The target was the DUF4238 domain-containing protein of Bradyrhizobium niftali.

Target sequence: MWLDNVGSATWLAKMLMEMRWAILISEEPVFITTDNPVITVHPSLEFKGIKNPETSLMFPISPTRLLHIDNRMTEPDGQYYPLKTNPGAMNGLLWRYAINAMYSSRHPDYVCDEICADADAQGFTSTGAEGGTRQVKEL

Starting nanobody sequence: DVQLQESGGGLVQAGGSLRLSCAASGSISSFFYVGWWRQAPGKEREFVARINFVGLTDLADSVKGRFTISIDSAENTLALQMNRLKPEDTAVYYCFAENRNEYWGQGTQVTVSS

All structures and outcomes described here were computed rather than measured, and remain unverified predictions.

The first candidate swapped binder phenylalanine 53 to leucine, and the predicted result was improved binding. In CDR2, Phe53 had rested against target Met58, Ala89, Met90, Leu93 and Phe124. Leucine gave up Leu93 and Phe124 but formed a backbone hydrogen bond to target Thr85, which may have helped. Elsewhere, binder Ser30 reached target Asp118, while binder Tyr33 and Arg50 lost hydrogen bonds to the target backbone. This candidate became the working design.

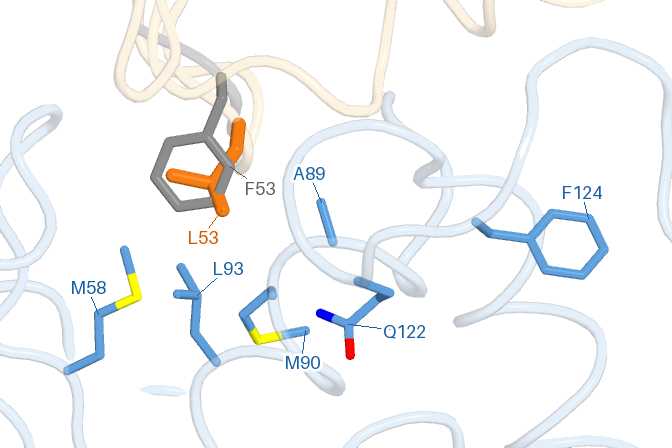
Phenylalanine 53 (gray) to leucine (orange), with target Met58, Ala89, Met90, Leu93 and Phe124 in blue. Here and below, any dashes link polar atoms that lie close in one sampled model; a bond that most other predictions lack is treated as absent in the text.

With binder arginine 50 to glutamine, asparagine 99 to lysine and arginine 100 to serine, predicted binding deteriorated sharply. In CDR3, Arg100 had touched target Leu45 and shared a backbone hydrogen bond with target Pro43, whereas Asn99 made little contact. Binder Arg50 had sat near the similarly charged target Arg72. The candidate could not be placed reliably on the target, and no single swap could be blamed. None was kept.

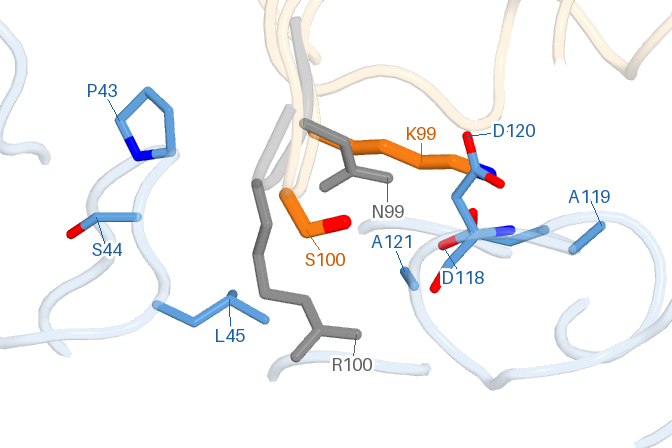
Arginine 100 to serine and asparagine 99 to lysine, overlaid on the earlier pose beside target Pro43, Leu45 and Ala121.

Swapping binder phenylalanine 32 to tryptophan and aspartate 58 to glutamate was estimated to diminish binding. In CDR1, Trp32 retained the contacts with target His42, Pro43, Leu45 and Leu93 but lost Val41. Binder Glu58 preserved a salt bridge to target Arg72. The larger ring may have fitted this mostly nonpolar patch poorly, although its effect was not isolated. Both swaps were dropped.

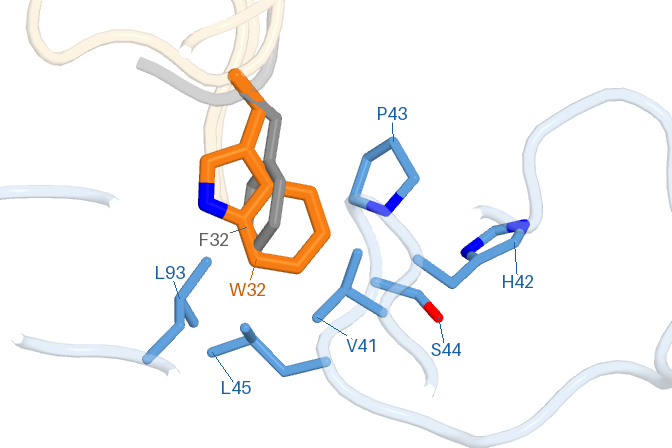
Phenylalanine 32 to tryptophan, with target Val41, His42, Pro43, Leu45 and Leu93.

Binder phenylalanine 32 to tyrosine was predicted to leave affinity about level with the working design. The ring stayed on target Val41 and Pro43 and left His42, Leu45 and Leu93, while Tyr32 gained a hydrogen bond to target Ser56. Binder Tyr33 also bonded to target Glu54. The polar gains may have offset the lost packing, and the swap was not adopted.

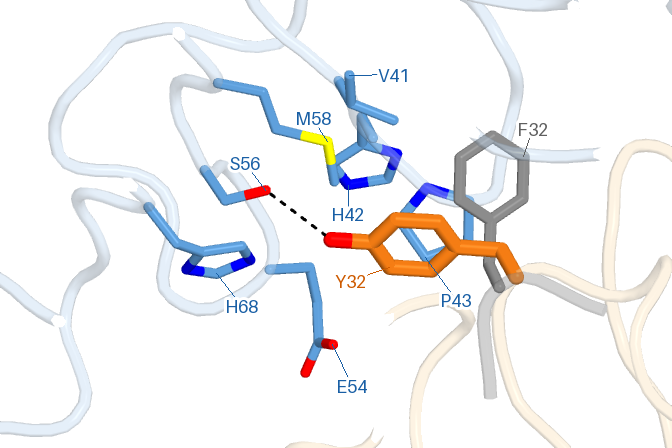
Phenylalanine 32 to tyrosine, with target Val41, Pro43, Glu54 and Ser56.

The binder bearing arginine 100 to tyrosine was modelled as engaging the target less tightly than the working design. Tyrosine still lay against target Leu45 and added Phe124, but the backbone hydrogen bond with target Pro43 disappeared. Binder Ser30 and Leu53 also parted from target Asp118 and Met58, respectively. These losses plausibly outweighed the new aromatic contact and a restored bond from binder Tyr33 to the target Glu54 backbone. Arginine was retained.

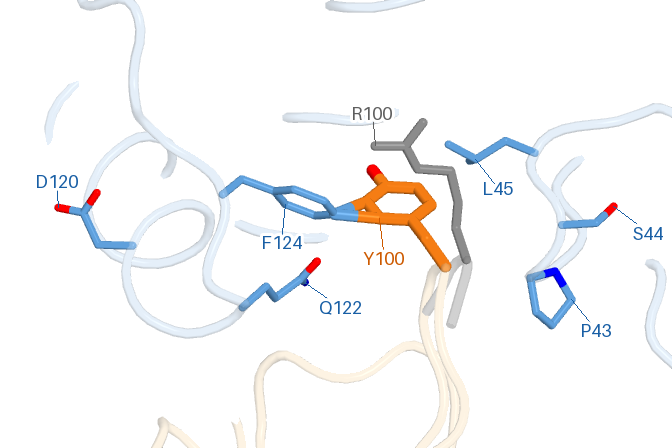
Arginine 100 to tyrosine, with target Pro43, Leu45 and Phe124.

Carrying phenylalanine 32 to isoleucine, the binder was expected to attach more firmly. Isoleucine held on to target Val41, Pro43 and Leu45 while releasing His42 and Leu93, and binder Val54 and Leu56 also shed some packing. A compact, branched side chain may have suited the patch in this background, but the contacts alone did not explain the gain. The swap entered the working design.

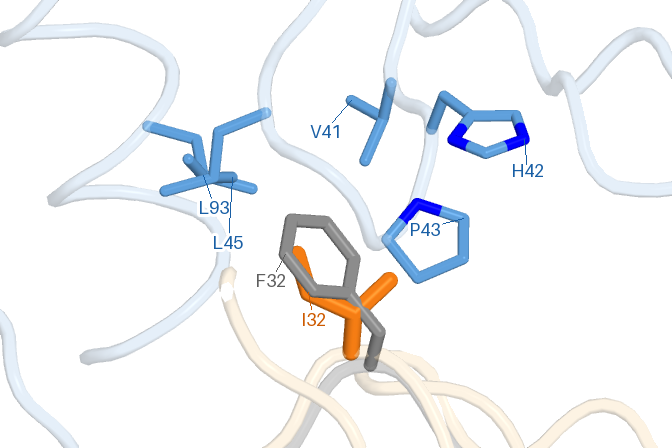
Phenylalanine 32 to isoleucine, with target Val41, His42, Pro43, Leu45 and Leu93.

For binder tyrosine 33 to glutamate with asparagine 99 to tyrosine, the computed outcome was improved binding. Tyr99 added target Leu45 to the existing contact with Phe124, as its broad ring might allow. Binder Glu33 remained on target Pro43, although it brought a negative charge near target Glu54. Binder Arg50, Lys64 and Glu98 gained hydrogen bonds to the target backbone at Pro53, Thr74 and Ser44, respectively, while binder Asp58 lost its salt bridge to target Arg72. Neither swap could be credited separately, and both were carried forward.

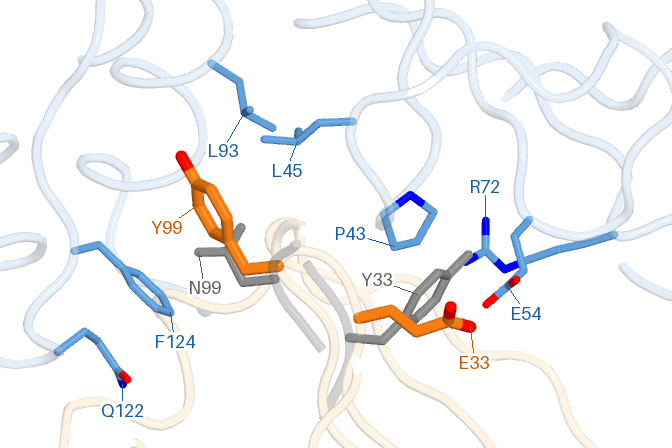
Asparagine 99 to tyrosine and tyrosine 33 to glutamate, with target Pro43, Leu45, Glu54, Arg72 and Phe124.

With binder aspartate 58 to glutamate alone, predicted binding held roughly steady. The longer side chain reached target Glu75 as well as Arg72, and neighbouring CDR2 residues gained contacts. However, binder Ser27 and Phe31 let go of target Gln122, suggesting a trade between the loops. The working design was unchanged.

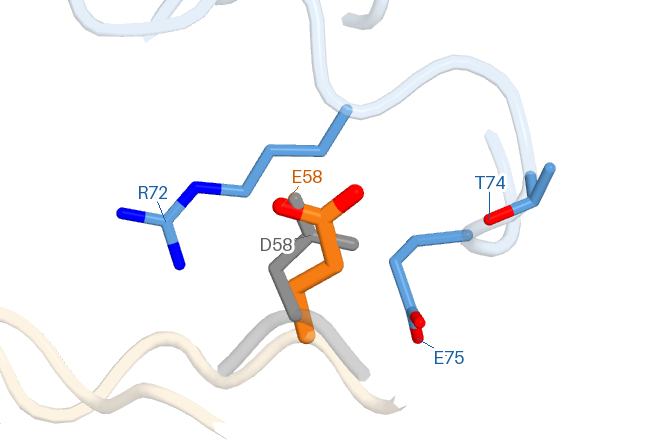
Aspartate 58 to glutamate, with target Arg72, Thr74 and Glu75.

Returning binder isoleucine 32 to phenylalanine was estimated to weaken binding. Isoleucine by then touched target Val41, Pro43, Leu45 and Leu93, and the ring exchanged Leu45 for His42 and Met58. Touching more of the target evidently did not ensure a better fit. The result agreed with the earlier comparison of these side chains, and isoleucine stayed.

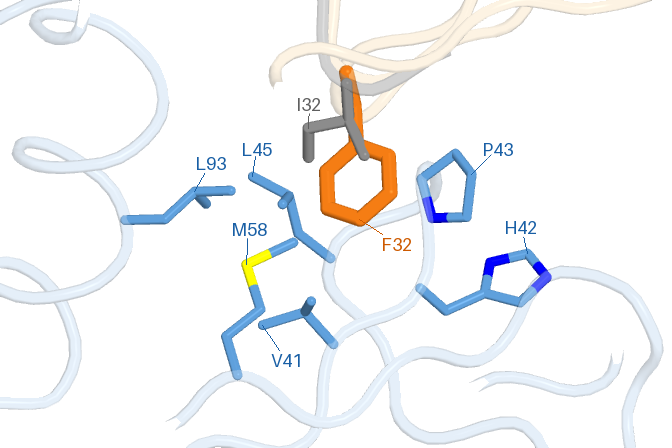
Isoleucine 32 to phenylalanine, with target Val41, His42, Pro43, Leu45, Met58 and Leu93.

Binder valine 54 to glutamine with glycine 55 to arginine was predicted to reduce affinity greatly. Val54 had nestled among target Leu24, Leu83 and Met90, while Gly55 only grazed target Thr85. No trustworthy complex emerged. A polar amide among hydrophobic residues, or a bulky residue replacing a flexible glycine, could have disrupted the fit of CDR2, but these possibilities were not separated. The pair was discarded.

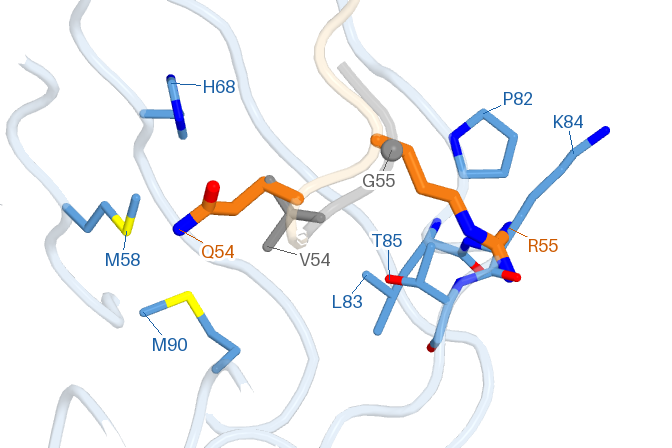
Valine 54 to glutamine and glycine 55 to arginine, overlaid on the earlier pose beside target Leu83, Thr85 and Met90.

A binder combining isoleucine 32 to phenylalanine, leucine 53 to phenylalanine and aspartate 58 to glutamate was modelled as engaging the target more tightly than the working design. Phe32 this time preserved all of isoleucine's contacts, including target Leu45. Phe53 added target Val41 and Met58 while keeping the backbone bond to Thr85. Glu58 formed hydrogen bonds to target Thr74 and to the backbone of Met73 and Thr74. Binder Arg50 and Asn52 settled against target Arg72, although CDR1 lost contacts with target Asp118 and Gln122. Separate comparisons had favored none of the incoming residues, so their value appeared to depend on the surrounding sequence. All three were carried forward.

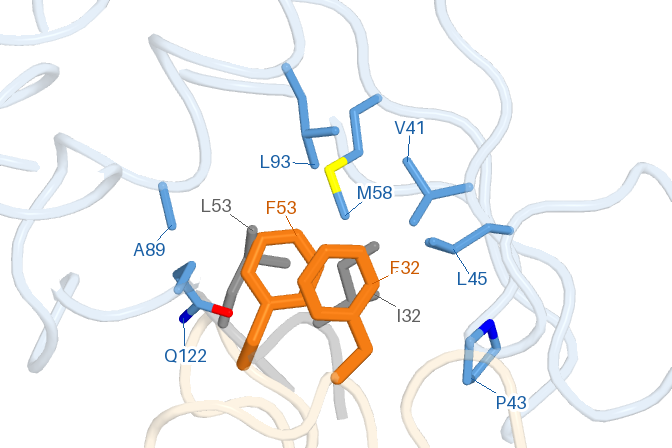
Leucine 53 to phenylalanine and isoleucine 32 to phenylalanine, with target Val41, Pro43, Leu45, Met58, Ala89 and Leu93.

Carrying leucine 56 to tyrosine, the binder was expected to attach far less firmly. Leu56 of CDR2 had occupied a site lined by target Ala22, Leu24, His68 and Tyr81. The candidate yielded no dependable binding geometry, so crowding by the longer, rigid ring could only be inferred. The swap was rejected.

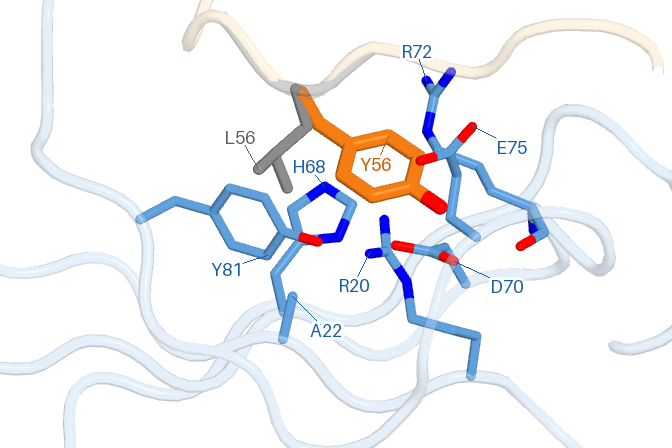
Leucine 56 to tyrosine, overlaid on the earlier pose beside target Ala22, His68, Asp70 and Tyr81.

For binder leucine 56 to threonine, the prediction was much poorer binding. The candidate's placement was again uncertain. Shorter and more polar, threonine probably could not reproduce leucine's packing against target Ala22, Leu24, His68 and Tyr81. Taken with the tyrosine result, this suggested a site selective for both size and hydrophobicity. Leucine remained.

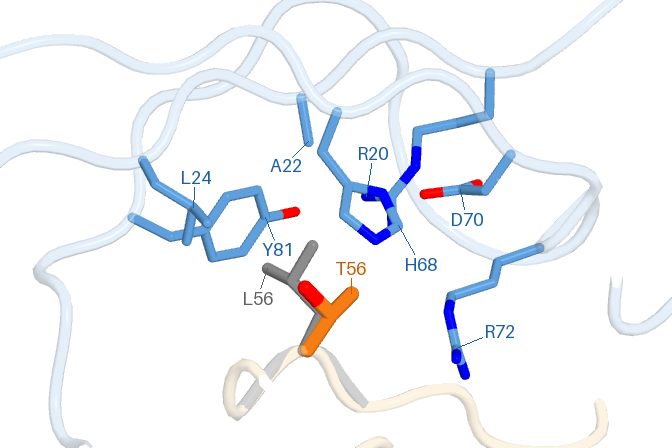
Leucine 56 to threonine, overlaid on the earlier pose beside target Ala22, Leu24, His68 and Tyr81.

With binder threonine 57 to glycine, computed binding stayed close to that of the working design. Either residue only skimmed target Arg20, Arg72 and Glu75, so the side chain seemed to contribute little despite lying between well-engaged CDR2 residues. The swap was not kept.

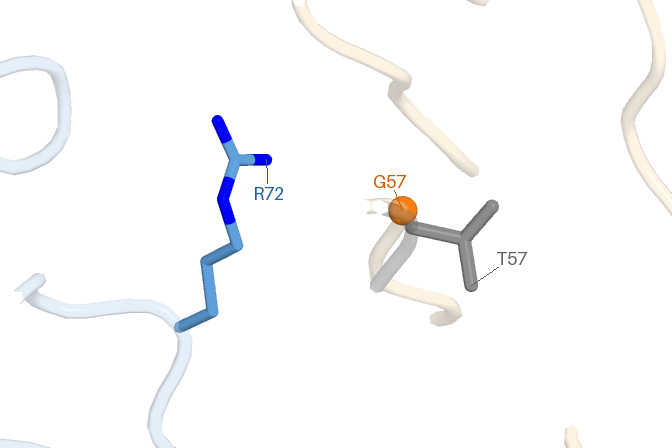
Threonine 57 to glycine, with target Arg72.

Swapping binder glycine 55 to glutamate was estimated to leave binding essentially unchanged. Glutamate leaned on target Thr85, which glycine had scarcely reached, but binder Phe53 lost its backbone bond to that residue and its contact with target Val41. These changes may have cancelled out. The position evidently could accept a side chain, although glycine was retained.

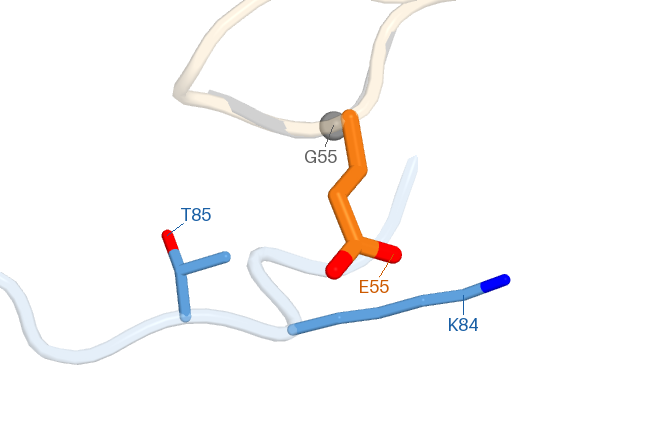
Glycine 55 to glutamate, with target Lys84 and Thr85.

The best design overall was the candidate that restored binder Phe32 and Phe53 alongside Glu58. It had a confidently modelled interface and was predicted to bind far better than the starting nanobody, from which it differed only by tyrosine 33 to glutamate, aspartate 58 to glutamate and asparagine 99 to tyrosine.

Final sequence: DVQLQESGGGLVQAGGSLRLSCAASGSISSFFEVGWWRQAPGKEREFVARINFVGLTELADSVKGRFTISIDSAENTLALQMNRLKPEDTAVYYCFAEYRNEYWGQGTQVTVSS

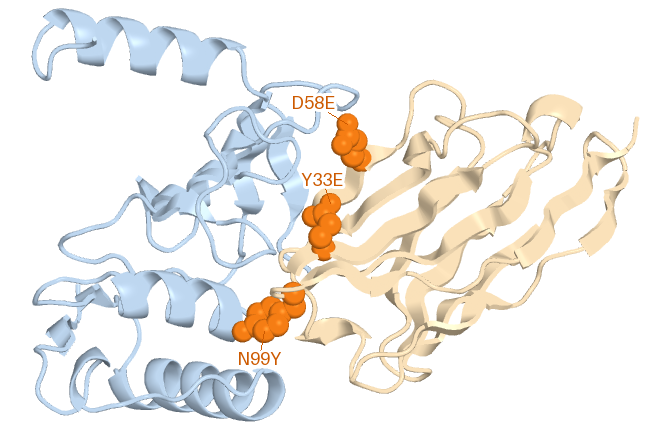
The whole final complex, with the target pale blue, the binder pale orange and the side chains that differ from the start as orange spheres.

Overall, the predictions favored a hydrophobic core in which binder Phe53 covered target Val41, Met58, Ala89, Met90 and Leu93, binder Val54 met target Leu24 and Met90, and binder Leu56 fitted against target Ala22, Leu24, His68 and Tyr81. Binder position 32 did best with a nonpolar side chain on target Val41, Pro43 and Leu45: isoleucine alongside binder Leu53, or phenylalanine alongside binder Phe53 and Glu58.

Around this core, the favored binder used Glu58, Lys64 and the Leu59 backbone for polar contacts along target Met73 to Glu75, and Glu33 for a salt bridge to target Arg72. Binder Tyr99 and Arg100 lay against target Leu45, with the Arg100 backbone bonded to target Pro43. Binder positions 55 and 57 tolerated the single swaps tried without benefit. The predictions disfavored a bulky aromatic or small polar residue at binder position 56 and tyrosine at 100. They also argued against the combinations that introduced tryptophan at 32, placed polar residues at both 54 and 55, or replaced binder Arg50, Asn99 and Arg100 together.